The target is a putative site-specific integrase-resolvase from Paracoccaceae.

Target sequence: MNAPEYRPPPHDANADPLLSDWMDRQELAETLGISVETLRRWQAQGIGPPLAKLGRRVLYRREAVRQWMVTREMGWGESQ

Starting nanobody, numbered sequentially along the chain: EVQLVESGGGLVQAGGSLRLSCVASGIIVEDDILAWYRQPPGNERDWVATIFRGWIRYADSVKGRFTVSRDNAKNTLYLQMNSLEPEDTATYYCWDLVNAIWGQGTLVTVSS

This is the structural model for those sequences.
């Protein structure tokens, strides 16, 4: 191992390259500083970030998460 | 195209302070979900803090000692680290969630 010892951030190392714009529930929860259970609760309540199901996997598109957070910040005035 | 460059690391005594910088290009710091991670030598990376506008969260291990902030005019993210402990020794990385891009990291060494 030579310098620099760059290591990529935690995300699914087995991720299909076609899914590079997506992250799983564990990666999203870690980055947002919340629990996986919080994301599951939000999904059940219909208030979480947009998601897709691929088989048994729950995936979140990176840009959709950012847009969702923008909407939540502006909440009731999303179109302002 | 997107690039994050960390700086400000160095050698510091326990109890000391450092401020890390992450200068961004190709994105607007205010408009992206940005995080600090750290990787202690020979260990797995740890999440440290995340900021997106008014959304600010910290790992329990740094809460009260570290403060994340940004300077939109300089397109720069900061991590103010106070009351440093030897366990804070790590390479610190800035990370952009939307683009899944890391910087090259800046080494912080805290000696007792």

All structures and binding effects described here, however plausible, are computed rather than measured.

Step 1 makes two replacements in the binder, W55V in CDR2 and W95L in CDR3. W55 lies against target L32, I34 and M69 and hydrogen-bonds to the L32 backbone, while W95 rests on target T31. For this variant, predicted binding deteriorates sharply, so the starting sequence remains the working design. No reliable bound arrangement emerges. Valine has neither the broad ring nor the hydrogen-bond donor of tryptophan, which may matter, although its effect cannot be separated from that of W95L.

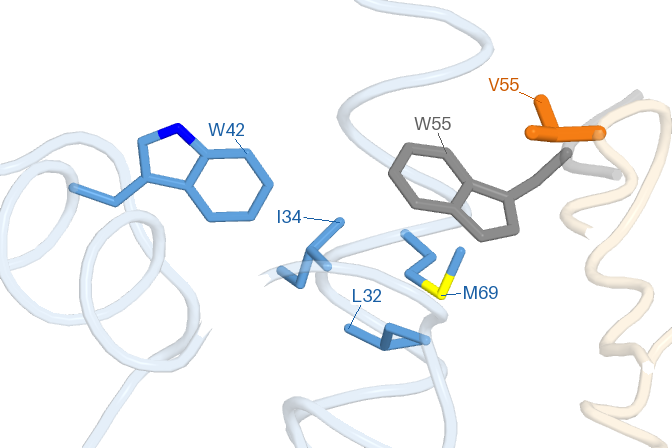
W55V overlaid on the earlier pose, with the old side chain gray, the new one orange, and target L32, I34, W42 and M69 blue. These views use one predicted model apiece and draw its polar contacts as dashes; the text follows the consensus of the predictions, so the two can differ.

Step 2 combines D31Q in CDR1 with G54S in CDR2. Both original residues are peripheral: D31 grazes target R66, and G54 grazes target E73. The predicted verdict is that the pair stabilizes binding, and both enter the working design. Q31 still only brushes R66, S54 just reaches target W76, and binder R53 now lies near the like-charged R66. These contacts do not explain the gain.

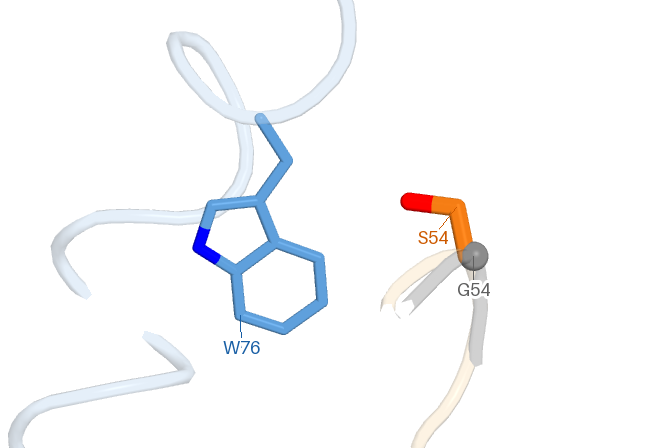
G54S beside target W76.

Step 3 introduces L97N and A100S in CDR3. L97 contacts target M23, T31 and R62, with a backbone hydrogen bond to R62, and A100 also meets R62. Relative to the working design, the variant is predicted to bind better, and both replacements are kept. N97 retains M23 and T31, while S100 lightly touches target D12 and R62. Elsewhere, binder Y37 moves its hydrogen bond from target T31 to E30, and binder W55 loses a contact with target W76. Small polar groups may suit this partly charged surface, but the gain could also come from the rearrangement.

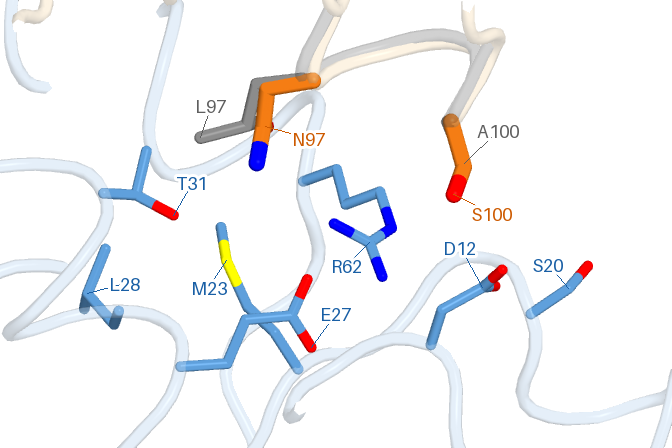
L97N and A100S among target D12, M23, T31 and R62.

Step 4 tries R57T in CDR2 and V98Y in CDR3. R57 lies along target L32 and G33, and V98 against target R66. Carrying both replacements, the binder forms a much weaker predicted interaction than the working design, and neither is kept. Its position on the target becomes uncertain. Threonine may be too short to reach the surface that arginine covers, or tyrosine too bulky beside R66.

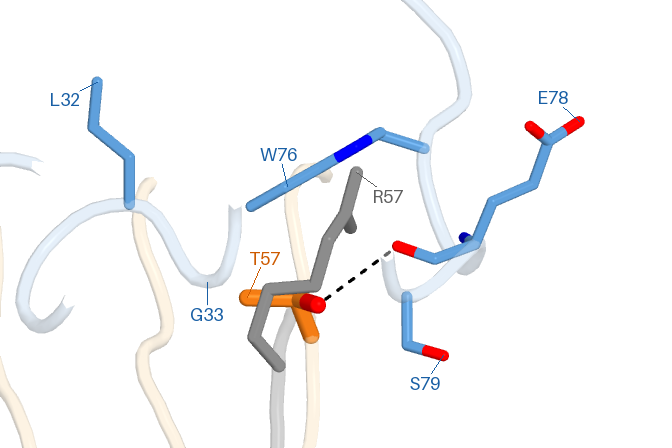
R57T with target L32, G33 and W76.

Step 5 pairs D32N in CDR1 with F52I in CDR2. D32 has only a glancing contact with target R66, whereas F52 sits against R66, M69 and V70 on a target helix. Modelled binding falls steeply, and the working design stands. There is no dependable pose to inspect. A branched isoleucine may cover the helix less well than a flat ring, and removing a negative charge near R66 could add to the cost.

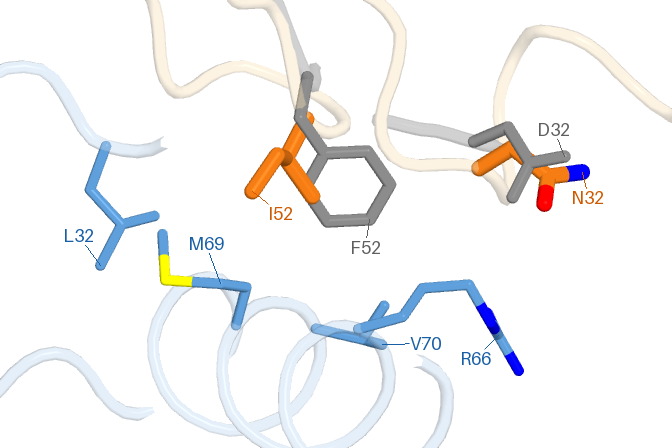
F52I and D32N with target L32, R66, M69 and V70.

Step 6 changes two CDR2 neighbours through R53H and S54T. R53 contacts target V70 and forms a salt bridge with E73, though it lies near the positive R66. Binder S54 by now hydrogen-bonds to E73. The pair is computed to be destabilizing for binding and is set aside. H53 hydrogen-bonds to E73 but loses the salt bridge and V70, and T54 scarcely reaches E73. These losses appear to outweigh any relief of charge repulsion.

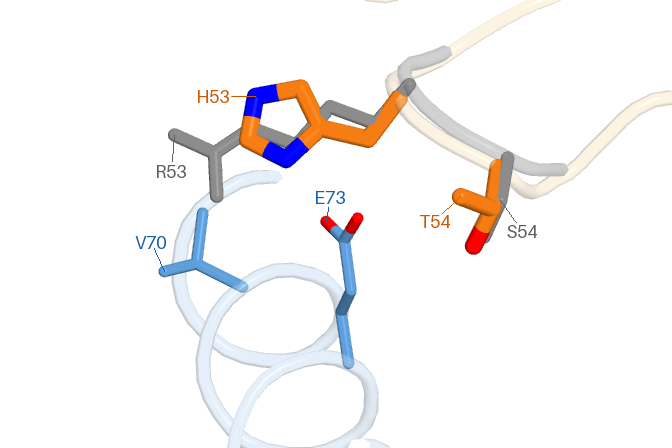
R53H and S54T beside target V70 and E73.

Step 7 makes F52M and N97D in the binder. F52 covers target R66, M69 and V70, and N97 touches target M23 and T31. Compared with the working design, this variant is expected to bind far worse, and it is dropped. It cannot be placed on the target with confidence. Flexible methionine may be a poor substitute for a rigid ring, or a charged aspartate may be costly to shield from water against M23.

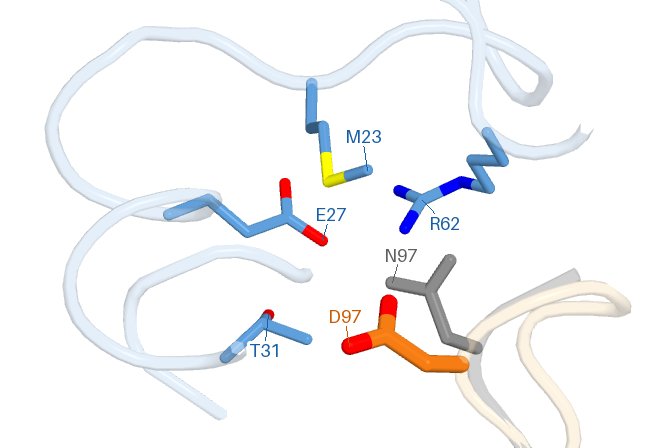
N97D overlaid on the earlier pose, with target M23, E27, T31 and R62.

Step 8 tests F52Y and N97M, again starting from F52 on target R66, M69 and V70 and N97 on target M23 and T31. With these replacements, the modelled interaction is much weaker, and the working design is unchanged. The binder shifts its pose. M97 adds target R62 and V65, but Y52 keeps only M69, binder R53 leaves V70, and binder Q31 loses a backbone hydrogen bond to R66. Either the added hydroxyl or the longer methionine could drive the shift, so extra contacts at one position need not benefit the whole interface.

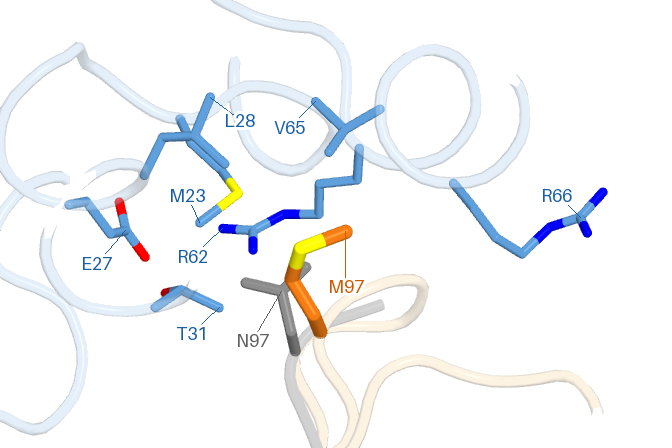
N97M among target M23, T31, R62 and V65.

Step 9 combines W55R with N97L, a return to the binder's original leucine. W55 contacts target L32, I34 and M69, and N97 meets target M23 and T31. Predicted binding worsens greatly, and the pair is discarded. No trustworthy pose results. Because leucine is accommodated at position 97 in earlier designs, suspicion falls mainly on W55R, which brings a charge to a hydrophobic patch.

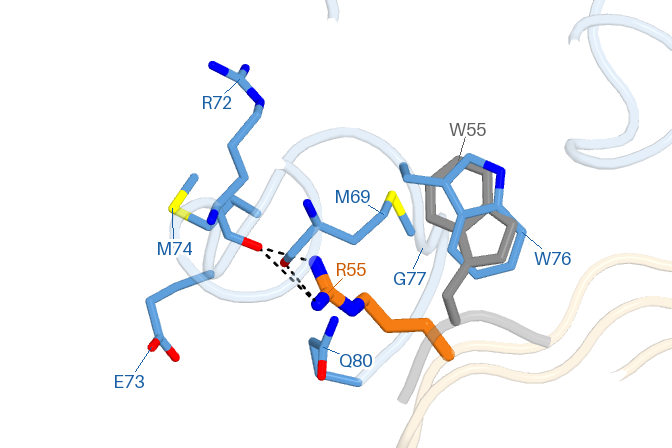
W55R with target M69, R72, E73 and W76.

Step 10 introduces V98N and S100T in CDR3. V98 rests on target R66, while S100 only skims target D12 and R62. The computed effect on binding is stabilizing, and both join the working design. N98 keeps the R66 contact, and T100 settles against R62. Binder F52 and W55 both gain target W76, although binder W95 leaves target T31. The extra methyl group of threonine and the clustering of aromatic rings are plausible contributors.

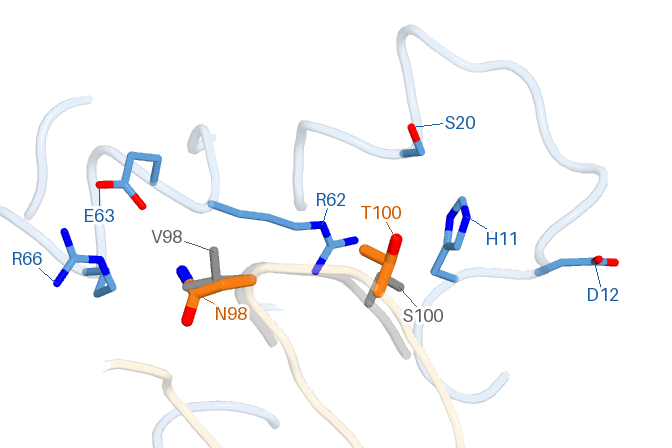
V98N and S100T near target D12, R62 and R66.

Step 11 makes F52L and T100V in the binder. F52 now touches target R66, M69, V70 and W76, and T100 touches target R62. Relative to the working design, the variant is predicted to bind worse and is not retained. L52 holds R66 and M69 but loses V70 and W76. V100 stays on R62, and binder S54 gains a backbone hydrogen bond to target E73. The smaller footprint of leucine is a likely cause, though the missing threonine hydroxyl may also count.

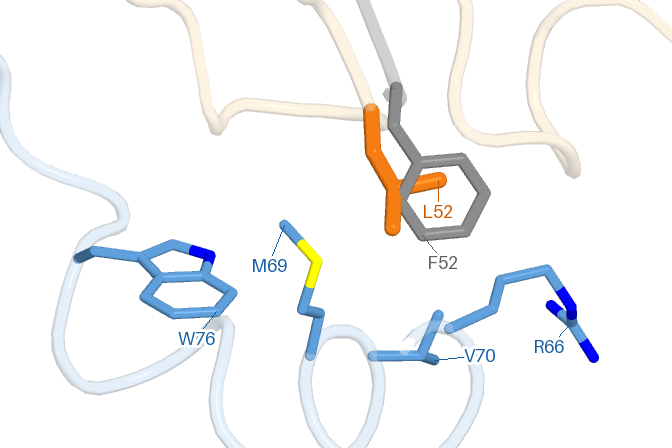
F52L with target R66, M69, V70 and W76.

Step 12 pairs I33F in CDR1 with R53V in CDR2. I33 sits against target R66 and M69, while R53 contacts target V70 and pairs its charge with E73. The resulting binder forms a far weaker predicted interaction, so the working design stays. No well-defined complex is obtained. Phenylalanine may crowd the helix, and valine cannot form the salt bridge.

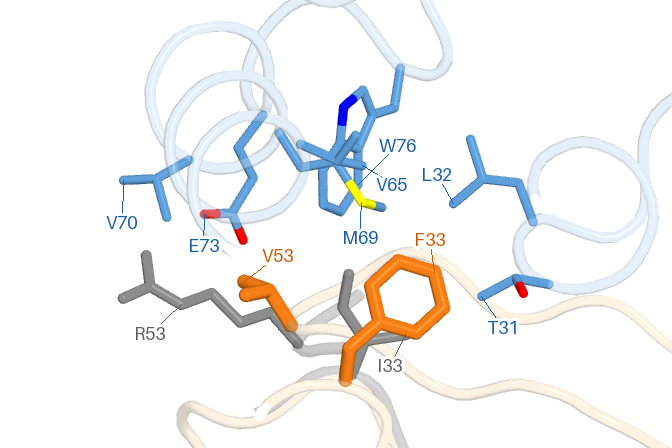
I33F and R53V overlaid on the earlier pose, with target V65, M69, V70 and E73.

Step 13 tries R53D and T100P, altering the binder arginine that meets target V70 and E73 and the threonine that meets target R62. For this variant, binding is expected to deteriorate severely, and neither replacement is kept. The binding mode is unresolved. Aspartate would face E73 with a like charge, while proline could distort CDR3 by restricting its backbone.

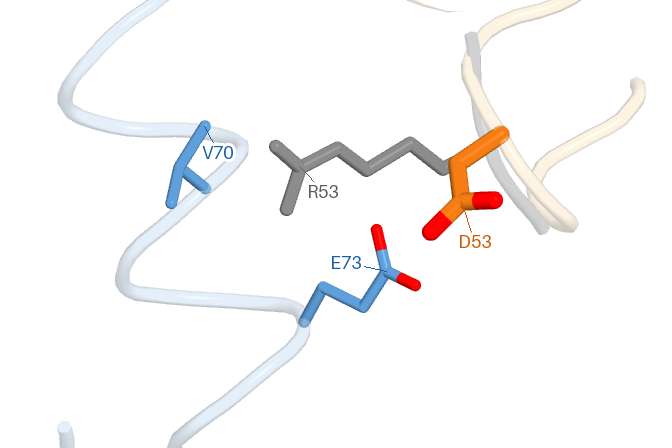
R53D with target V70 and E73.

Step 14 places R53G and W55I in CDR2. R53 engages target V70 and E73, and W55 spans target L32, I34, M69 and W76 while hydrogen-bonding to the L32 backbone. The prediction is a large destabilization of binding, and the pair is rejected. With no credible pose, the reason must be inferred from chemistry: glycine removes the charged side chain, and isoleucine removes both the ring and its hydrogen bond.

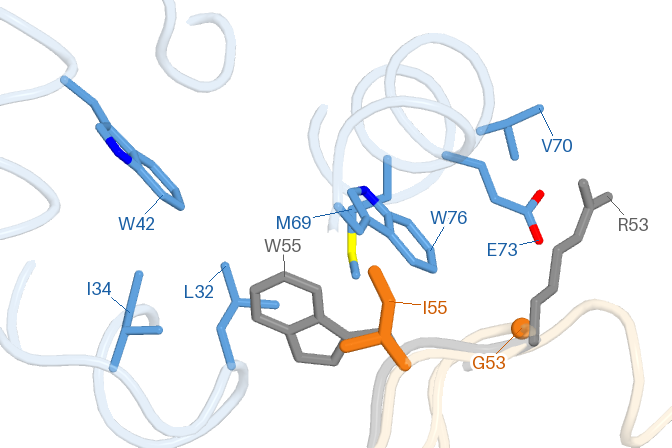
W55I and R53G overlaid on the earlier pose, with target L32, I34, M69, E73 and W76.

Step 15 combines R53V with T100I in the binder. R53 again starts against target V70 and E73, and T100 against target R62. The variant is predicted to bind much worse than the working design and is left behind. V53 still touches E73 but has neither the salt bridge nor the V70 contact, while I100 keeps R62 and adds target S20. Loss of the arginine is the likelier explanation, consistent with every other replacement at position 53, although none is tested alone.

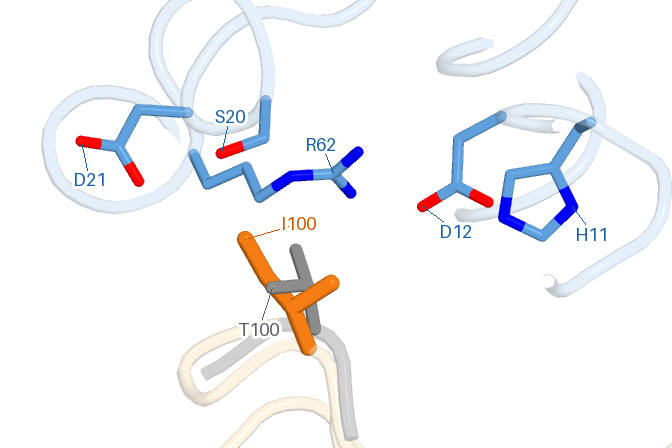
T100I among target H11, D12, S20 and R62.

Step 16 makes F52Q and S54A in CDR2. F52 lies across target R66, M69, V70 and W76, and S54 now rests on W76 as well. Carrying this pair, the binder has a far weaker modelled interaction, and the working design is retained. The variant's placement is too uncertain to assign contacts. Polar glutamine probably suits the largely nonpolar patch poorly, and loss of the serine hydroxyl may contribute.

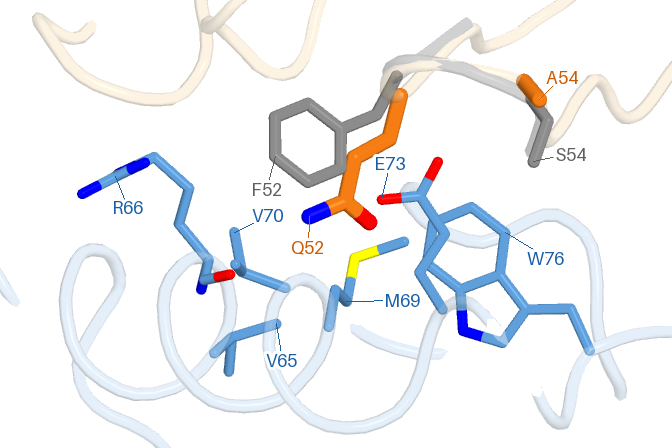
F52Q and S54A overlaid on the earlier pose, with target R66, M69, V70 and W76.

The best design overall is the one from step 10, which carries D31Q, G54S, L97N, V98N and A100T relative to the start. It is predicted to bind far better than the starting nanobody, and its interface is modelled with moderate confidence.

Final sequence: EVQLVESGGGLVQAGGSLRLSCVASGIIVEQDILAWYRQPPGNERDWVATIFRSWIRYADSVKGRFTVSRDNAKNTLYLQMNSLEPEDTATYYCWDNNNTIWGQGTLVTVSS

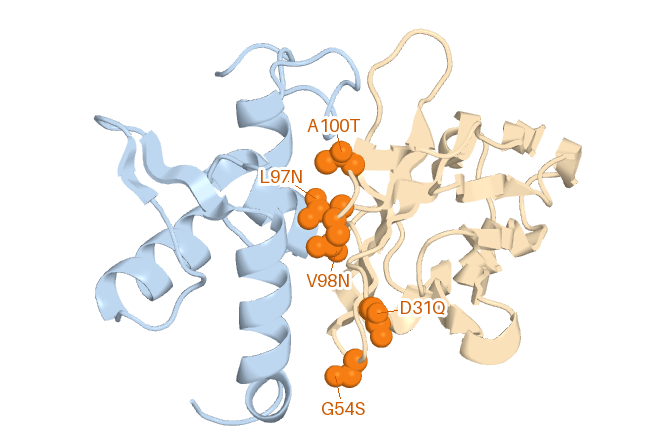
The whole final complex, with the target pale blue, the binder pale orange and the side chains that differ from the start as orange spheres.

Against this target, the predictions favor an aromatic core in CDR2. Binder F52 covers target R66, M69, V70 and W76, while binder W55 covers target L32, I34, M69 and W76 and hydrogen-bonds to the L32 backbone. Beside them, a long positive side chain, binder R53, pairs with target E73. Support comes from binder I33 on target R66 and M69, and from binder Y37, W47, T50 and R57 along target E30 to G33. Around this core, the predictions favor modest, uncharged polar side chains: binder S54 by target W76, N97 on target T31 with a hydrogen bond to R62, N98 on target R66, and T100 on target R62.

The predictions disfavor variants that replace binder F52, even with tyrosine, that exchange W55 for an aliphatic or charged residue, or that remove or reverse the charge of R53. Larger rings at binder positions 33 and 98, a shorter residue at 57 and proline at 100 also occur only in poorly performing variants. Because every step changes two residues, these preferences are inferences from recurring patterns and modelled contacts, and they are best supported at positions 52, 53 and 55.